An exposed β-strand edge poses a chemical problem: its backbone amides and carbonyls are already satisfied by water, so a partner must replace those hydrogen bonds while also accommodating the side chains around them. The site studied here, on the aspartate carbamoyltransferase regulatory chain of a Nitrososphaerales archaeon, offered such an edge, flanked by hydrophobic residues and a charged loop. All structures and binding changes described below were computational predictions, not experimental observations.

Target sequence: MSEEQLIVRRIKDGTVIDHCEPGSALKVLAALGIKEECKNLVTVAMNVPSKKLGKKDIVKIADRFLTQTEANRIALISPRATVNLIKDYKVIDKRKVELPDAFINIFKCPNPTCISNTNEPITPVILVARPEPPRLMCKYCSRFFDVGELVLT

Starting 69-residue minibinder: DEDENKLKLKVTKDGSVILEFRNIKPNLKLIQPLIKEAIEEAKKSKKDDAFFEVEVPDLKTFSIKLVKN

The predicted pose of the binder on its target:
């Protein structure tokens, strides 16, 4: 029933991430840390018609309110995403993701010999050296790389 | 009793895919081939939405089942 009312179910409380790049929804979930058992109801809509993007993906997470810092984790995956916080079926906050100065424990350094990719207990840190177009640098080995070389942790 | 530990998938007649789950450790590498399989099966019902339930004791082993509205 409720699956048929809209392309995706309305949620009472939680977060709706709209205008994700088509094909990015599962990567968005991974970047938000939804790799382990998740008690929140997660709804993903893929290949949805969009006037703005042609096609889009949408991610809904019931009963979880993302902070700006958490939302920004997906800025390289879905730079045009809109994050909506929902309370009592109403949007109470609506903003775009913002590119942070650094990604901590989100992406691996693409240099396989980097100390952060060894057995050492070192948390990967990827710095944004230039925001537009994004150019990235590993904190530890100082190699530059582009968004296409990113690997999620 | 809820549909816990189940993954629900819908392929709309317009070609959108809706995936819904909770209480499941998602293996995203396994979910993508499942979506491709569901899209192929849904082509047989091009004019209607197609609904699928996936019985997943764990996401490593699963079978897809087409469910009518």
């Amino acid at each position: 029933m409720s699956e048929e009312q809209l392309i995706v179910r309305r949620i009472k409380d939680g977060t709706v991430i709209d205008h994700c790049e088509p094909g990015s929804a599962l990567k968005v979930l991974a970047a938000l840390g939804i790799k382990e058992e998740c008690k929140n109801l997660v709804t993903v809509a893929m290949n949805v018609p969009s006037k703005k993007l042609g096609k889009k993906d949408i991610v809904k997470i019931a009963d979880r309110f993302l902070t700006q810092t958490e939302a920004n984790r997906i800025a390289l995956i879905s730079p045009r995403a809109t994050v909506n916080l929902i309370k009592d079926y109403k949007v109470i906050d609506k903003r775009k993701v913002e590119l942070p100065d650094a990604f901590i424990n989100i992406f691996k350094c693409p240099n396989p010999t980097c100390i952060s990719n060894t057995n050492e207990p070192i948390t990967p840190v990827i710095l944004v050296a230039r925001p537009e177009p994004p150019r990235l640098m590993c904190k530890y080995c100082s190699r530059f790389f582009d968004v296409g070389e990113l690997v999620l942790t | 009793d809820e549909d816990e530990n189940k993954l629900k998938l819908k392929v709309t007649k317009d070609g959108s895919v809706i995936l819904e789950f909770r209480n499941i450790k998602p293996n995203l590498k396994l979910i993508q081939p499942l979506i491709k399989e569901a899209i192929e099966e849904a082509k047989k019902s091009k004019k209607d939405d197609a609904f699928f339930e996936v019985e997943v004791p764990d996401l490593k082993t699963f079978s897809i089942k087409l469910v009518k509205n």

The binder's second strand ran along target residues Val42 to Asn47. The following binder loop met the target loop from Ile34 to Lys39, and the binder's helix reached the target's Leu26.

Round 1 combined Lys10Tyr, Ser16Leu, Glu20Gln and Ile24Met. On the first strand, Lys10 had grazed the target's Glu4. On the second, Ser16 had hydrogen-bonded to the target's Asn47 backbone and Glu20 had rested against its Leu41, while Ile24 skimmed the target loop. The variant was predicted to bind more tightly, and all four substitutions were kept. Tyr10 and Leu16 both met the target's Ile7, Leu16 also reached Val48, and Gln20 added a hydrogen bond to Thr43; Met24 remained in light contact. Burying more hydrophobic surface plausibly contributed, although no substitution was tested alone.

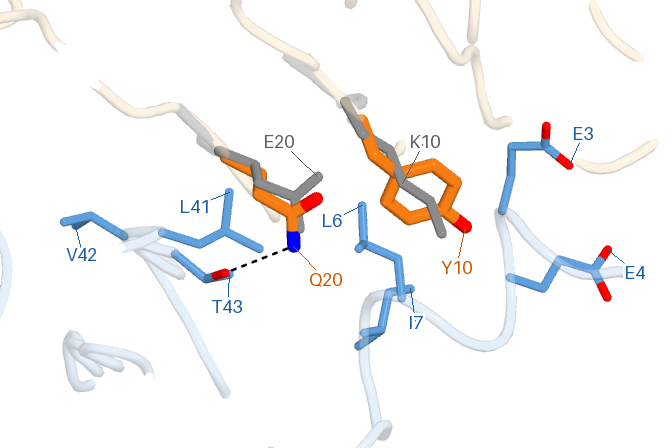
Glu20Gln and Lys10Tyr, with old side chains in gray, new ones in orange and target residues, including Ile7, Leu41 and Thr43, in blue. In every panel, a dashed line is a polar contact in that particular model; the text goes by what most predictions agree on, which may be fewer bonds.

Round 2 introduced Leu16Phe, Gln20Leu, Phe21Tyr and Met24Gln. Leu16, Gln20 and Met24 held the contacts just described, while Phe21 paired with the backbone of the target's Val42 and lay against its side chain. The predicted loss was large, and no reliable complex emerged. Leucine could not have supplied the side-chain hydrogen bond of Gln20, but the cause could not be assigned.

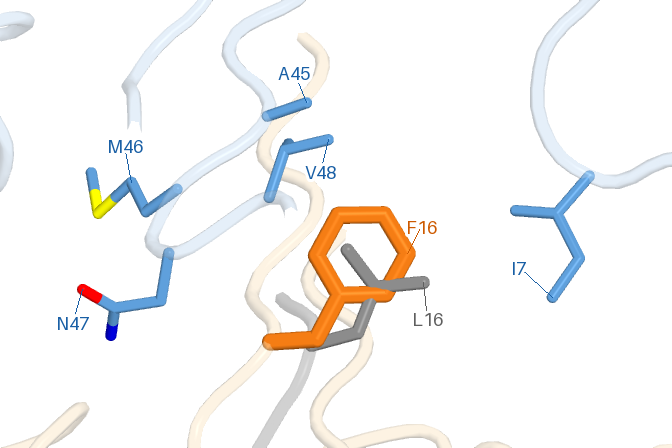
Leu16Phe near the target's Ile7 and Val48.

In round 3, the substitutions were Leu19Phe, Gln20Arg, Phe21Tyr and Asp49Met. Leu19 and Phe21 had paired with the target's Val44 and Val42, Gln20 had bonded to its Thr43, and Asp49, on the third strand, had no stable partner. The combination was computed to be unfavorable. Phe19 gained contact with the target's Leu26, Val44 and Met46, and Met49 with Glu3. However, Arg20 lost the Thr43 bond and approached the target's Arg9, so charge repulsion may have outweighed the added packing.

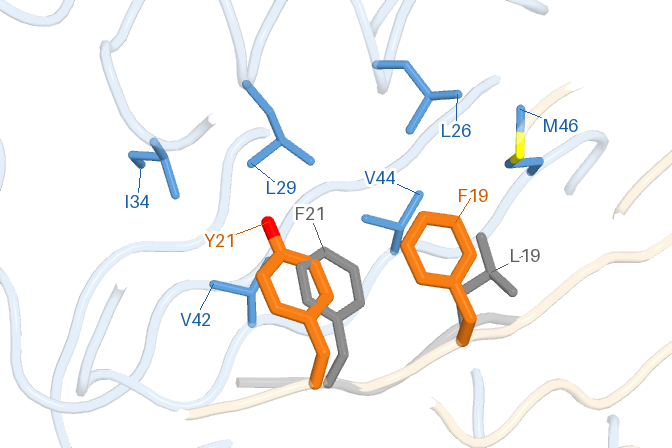
Phe21Tyr and Leu19Phe with the target's Leu26, Val42, Val44 and Met46.

Round 4 paired Gly15Ala and Phe21Tyr with Asp49Leu and Phe51Asn. Gly15 had bonded through its backbone to the target's Asn47, Phe21 had covered Val42, and Phe51 had lain against Glu3 and Leu6; Asp49 was unengaged. The design was predicted to bind more weakly. Ala15 and Tyr21 preserved their contacts, but neither Leu49 nor Asn51 found a partner. Losing the aromatic cover over the target's Leu6 was one likely cost.

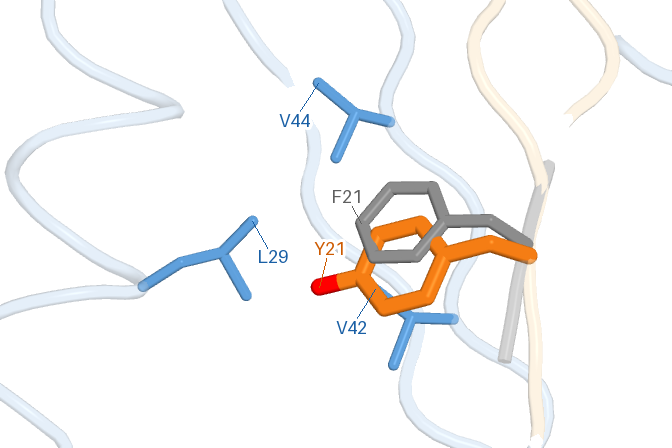
Phe21Tyr beside the target's Leu29, Val42 and Val44.

Round 5 tested Val17Phe and Pro26Arg. Val17 had engaged the target's Met46 through both backbone and side chain, whereas loop residue Pro26 only brushed the target's Leu26. The predicted effect was strongly negative. Phe17 retained Met46, but Arg26 had no lasting contact and the binder shifted, gaining a backbone bond from Met24 to the target's Cys38 while Phe51 left its Glu3. The larger ring may have fitted poorly, or the loop may have missed proline's rigidity.

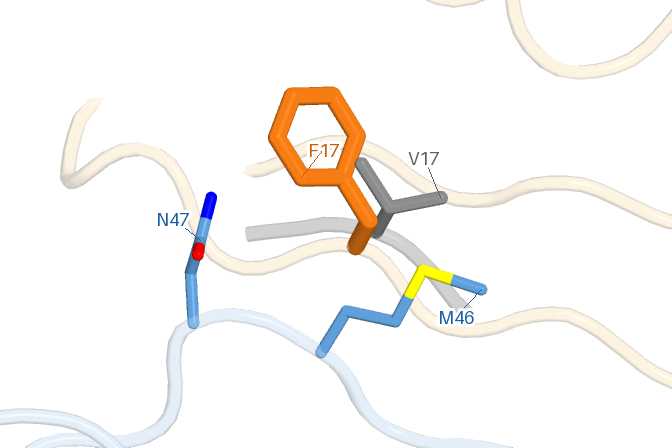
Val17Phe next to the target's Met46 and Asn47.

Val17Phe returned in round 6 with Leu16Val, Leu19Ile and Met24Asn. The old strand residues had met the target's Met46, Ile7, Val48 and Val44, and Met24 had skimmed its loop. This variant was far inferior to the best design so far by the score. Backbone pairing survived and Ile19 reached the target's Met46, but the shorter Val16 lost Ile7. A second large loss involving Phe17 suggested, without proving, that this position disfavored bulk.

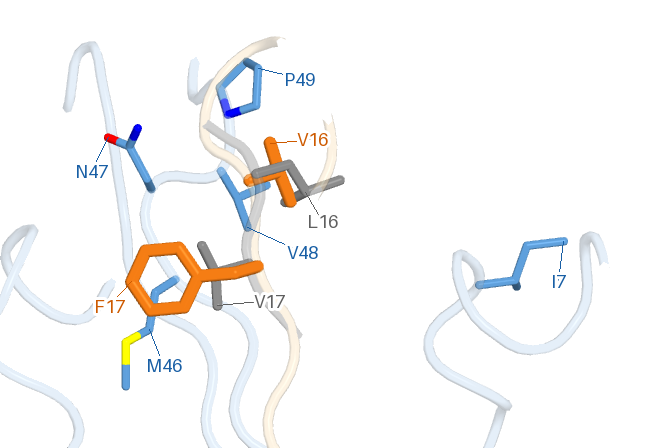
Leu16Val and Val17Phe with the target's Ile7, Met46 and Val48.

Round 7 altered the binder loop through Arg22Lys and Pro26Phe. Arg22 had leaned on the target's Leu41, and Pro26 had made only glancing contact with its Leu26. The result was a predicted gain, and both substitutions were carried forward. Lys22 kept Leu41, while Phe26 formed a backbone hydrogen bond with the target's Glu36. Met24 also paired with the target's Cys38, and Leu28 settled against its Leu29 and Ala30. Proline lacks an amide hydrogen, so its replacement may have helped the loops pair, although arginine here had accompanied a large loss in round 5.

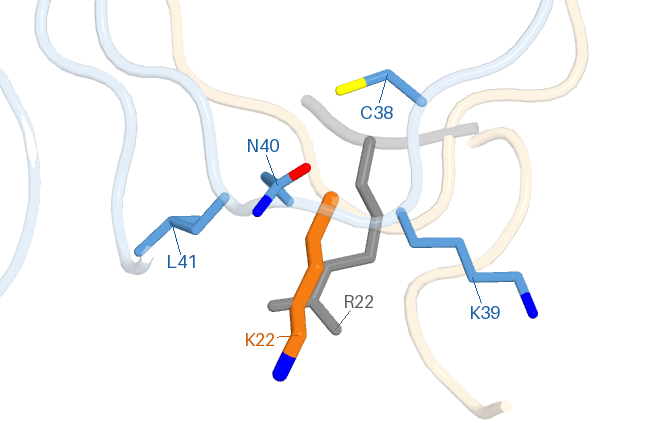
Arg22Lys alongside target residues Cys38 to Leu41.

Round 8 applied Tyr10Trp, Leu19Lys, Asn27His and Ile31His to this new best design. Tyr10 had covered the target's Glu3, Leu6 and Ile7, Leu19 had paired with Val44, Asn27 had grazed Lys35 and Glu36, and helical Ile31 had met Leu26. Binding was predicted to be much weaker, and the binder could not be placed with confidence. Putting a charge and a polar ring beside hydrophobic target residues was a possible cause.

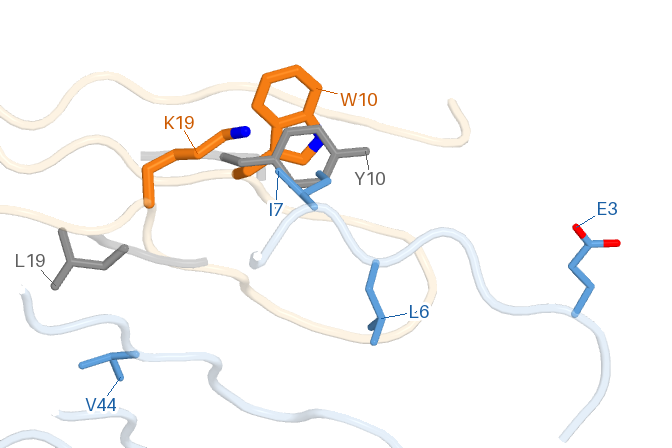
Leu19Lys and Tyr10Trp with the target's Glu3, Leu6, Ile7 and Val44.

Round 9 comprised Leu19Thr, Phe21Tyr, Phe26Leu and Leu28Gln. Leu19, Phe21 and Phe26 had made backbone bonds to the target's Val44, Val42 and Glu36, and Leu28 had nestled among its Leu26, Leu29, Ala30 and Lys35. A large predicted loss followed. The strand stayed paired, but binder residues 24, 26 and 28 lost their backbone bonds to the target loop, and Gln28 touched only the target's Leu26 and Lys27. A polar amide probably suited this hydrophobic patch poorly.

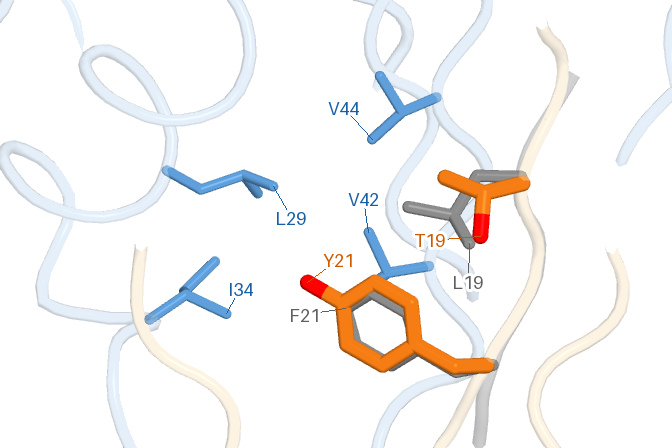
Phe21Tyr and Leu19Thr near the target's Leu29, Ile34, Val42 and Val44.

Round 10 joined Phe21Tyr to Asp49Glu. Phe21 had sat against the target's Val42, and Asp49 now lay near the like-charged Glu3. The pair was computed to be unfavorable. Glu49 left that repulsion unresolved, and Tyr21 additionally touched the target's Glu36. Met24 switched its backbone bond from the target's Cys38 to Glu36, Phe26 lost its own, and Leu28 left the target's Leu29. The added hydroxyl may have disturbed the pairing of the loops.

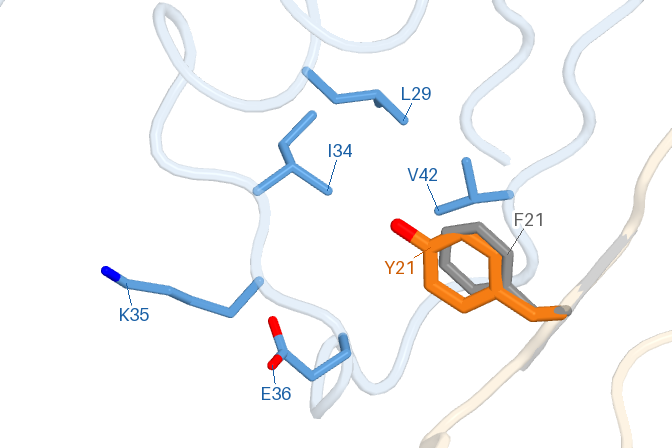
Phe21Tyr with the target's Val42 and residues Ile34 to Glu36.

In round 11, Phe21Tyr, at the Val42 contact, was accompanied by Gln32Glu, at a helix position that had just reached the target's Leu26. The predicted effect was negative. Glu32 made no stable contact, and although Tyr21 held Val42, the bonds to the target's Cys38 and Glu36 and the packing on its Leu29 disappeared. The resemblance to round 10 pointed toward the shared tyrosine.

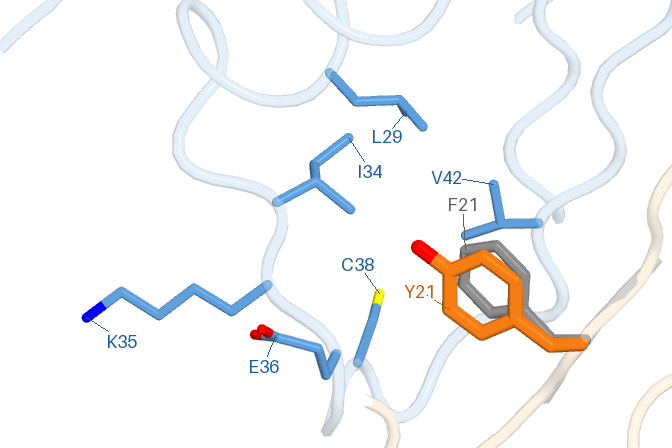
Phe21Tyr amid the target's Leu29, Ile34, Glu36, Cys38 and Val42.

Round 12 combined Phe21Tyr with Ile31Phe, replacing residues that touched the target's Val42 and Leu26, respectively. Predicted binding was essentially unchanged, and the variant was not adopted. Both contacts persisted, as did the bond to the target's Cys38. Phe26 gave up its Glu36 bond but lay against the target's Leu26 and Leu29, while Leu28 withdrew from Leu29 and Ala30. Any cost of Tyr21 therefore seemed to depend on context, perhaps being offset here by repacking.

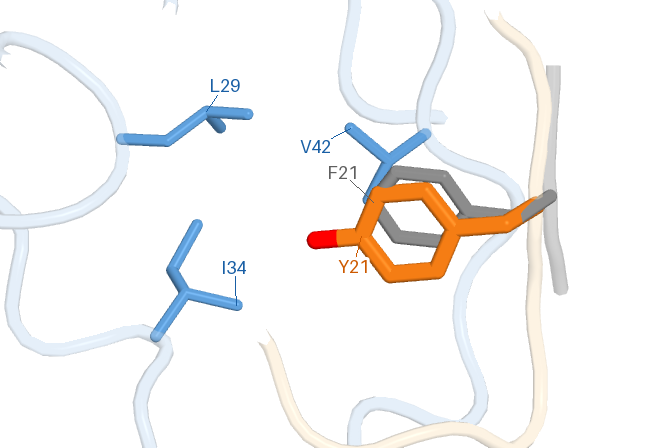
Phe21Tyr beside the target's Leu29, Ile34 and Val42.

Round 13 made the helix substitutions Ile31Phe and Ile35Val, where the isoleucines had contacted the target's Leu26 and Met46. The computed effect was neutral, leaving the best design so far in place. Val35 still reached Met46, while Phe31 only grazed Leu26. Backbone bonds to the target's Lys35 and Glu36 were lost, but Lys25 now lay against both and Phe26 against Leu26, apparently an even exchange.

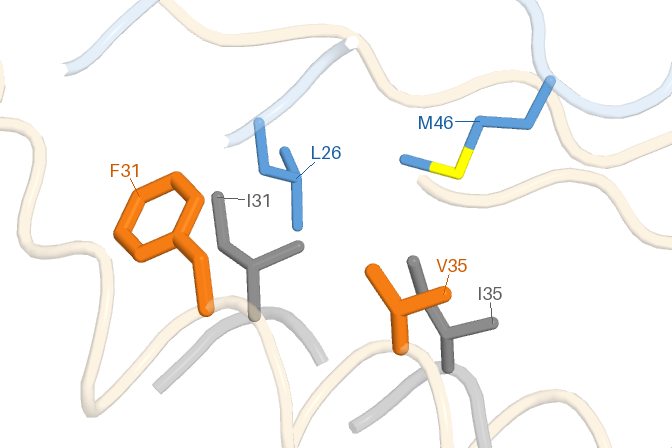
Ile35Val and Ile31Phe with the target's Leu26 and Met46.

Round 14 coupled Phe21Tyr, opposite the target's Val42, with Glu41Leu, at a helix position without a steady target contact. The variant was predicted to bind more weakly. The new leucine likewise found no partner and Tyr21 kept Val42, yet the same contacts vanished as in round 11. This strengthened the suspicion that the hydroxyl unsettled the neighboring loop, although it was never tested alone.

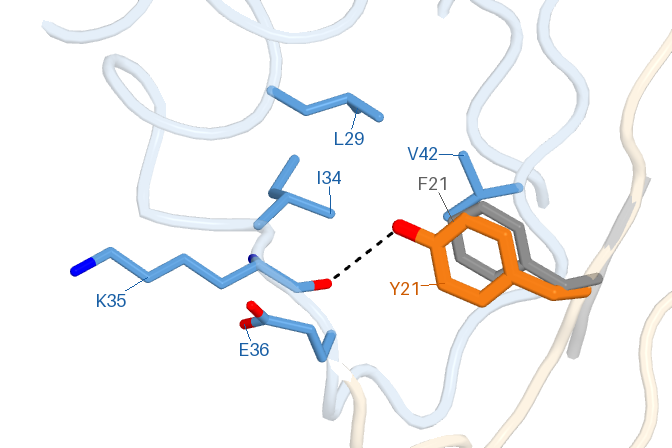
Phe21Tyr near the target's Leu29, Ile34, Glu36 and Val42.

Round 15 introduced Gln20Glu, Asn23Val, Phe51Ile and Asn69Val. Gln20 had bonded to the target's Thr43 and touched Met1, Leu6 and Leu41; Asn23 had paired with the Cys38 and Lys39 backbone; Phe51 had covered Leu6; and terminal Asn69 was free. The set was computed to be strongly unfavorable. Glu20 kept Thr43 and gained a salt bridge to the target's Arg9, but Val23 lost its backbone bonds, Met24 released Cys38, and neither Ile51 nor Val69 engaged. Asparagine adopts turn conformations that β-branched valine resists, which may explain the loosened loop.

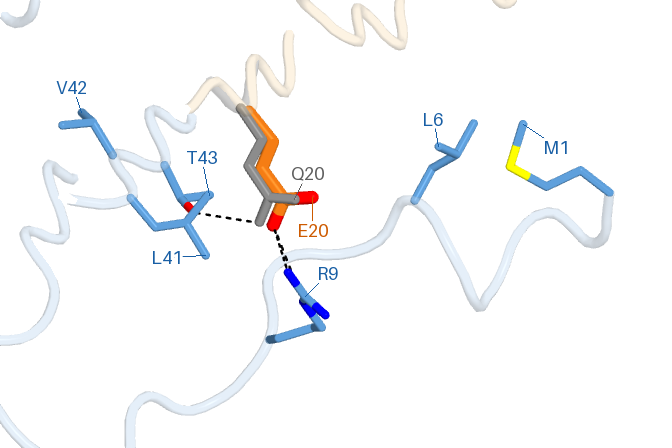
Gln20Glu with the target's Leu6, Arg9, Leu41 and Thr43.

Round 16 tested Val17Arg, Leu19Asn, Ile31Lys and Glu53Asp. The first three positions had met the target's Met46, Val44 and Leu26, while Glu53 had no regular partner. The predicted loss was large, and no dependable binding arrangement was found. Charged and polar groups were probably costly to bury against this nonpolar surface.

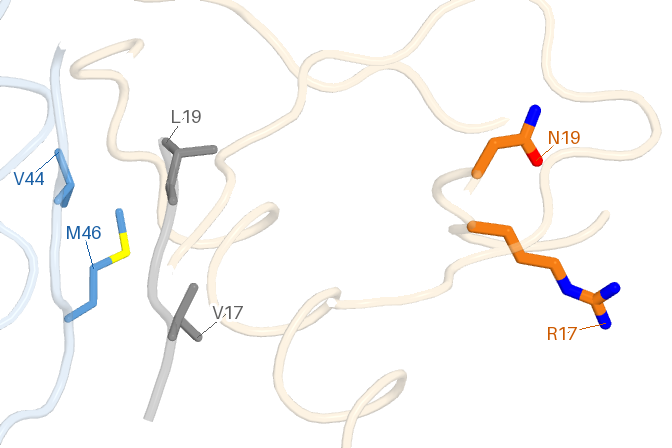
Val17Arg and Leu19Asn near the target's Val44 and Met46, with the variant overlaid on the earlier design's pose.

The best design overall was that of round 7, carrying Lys10Tyr, Ser16Leu, Glu20Gln, Arg22Lys, Ile24Met and Pro26Phe. It was predicted to bind far more tightly than the starting design, with a confidently modelled interface.

Final sequence: DEDENKLKLYVTKDGLVILQFKNMKFNLKLIQPLIKEAIEEAKKSKKDDAFFEVEVPDLKTFSIKLVKN

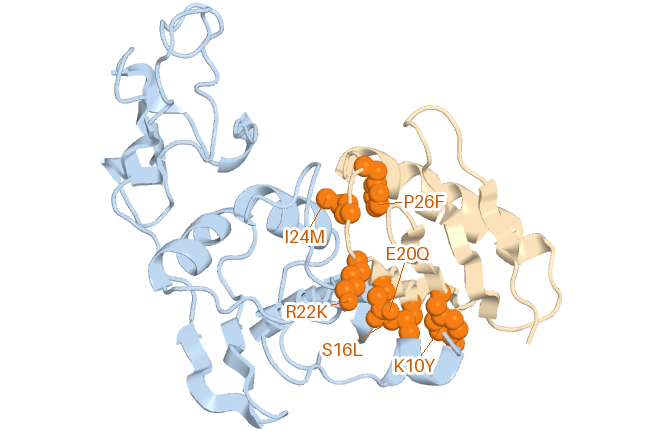
The final complex, with the target in pale blue, the binder in pale orange and side chains that differ from the start as orange spheres.

The predictions favored a binder whose Val17, Leu19 and Phe21 paired with the target's Met46, Val44 and Val42, with backbone bonding continued into the target loop by Asn23, Met24, Phe26 and Leu28. Around this spine they favored aromatic side chains at positions 10 and 51 and aliphatic ones at 16 and 18, covering the target's Leu6, Ile7 and Val48, and a neutral hydrogen-bonding glutamine at 20 for Thr43. On the helix, they favored leucine at 28 and hydrophobic residues at 31 and 35, where some variation in size was tolerated.

The features to avoid, all inferred from combined substitutions, were bulk at position 17, polar or charged residues at 17, 19, 28 and 31, positive charge at 20 near the target's Arg9, and valine at 23. Tyrosine at 21 was at best neutral. New packing or a new salt bridge brought no predicted gain when the loop pairing and hydrophobic cover were lost along with it.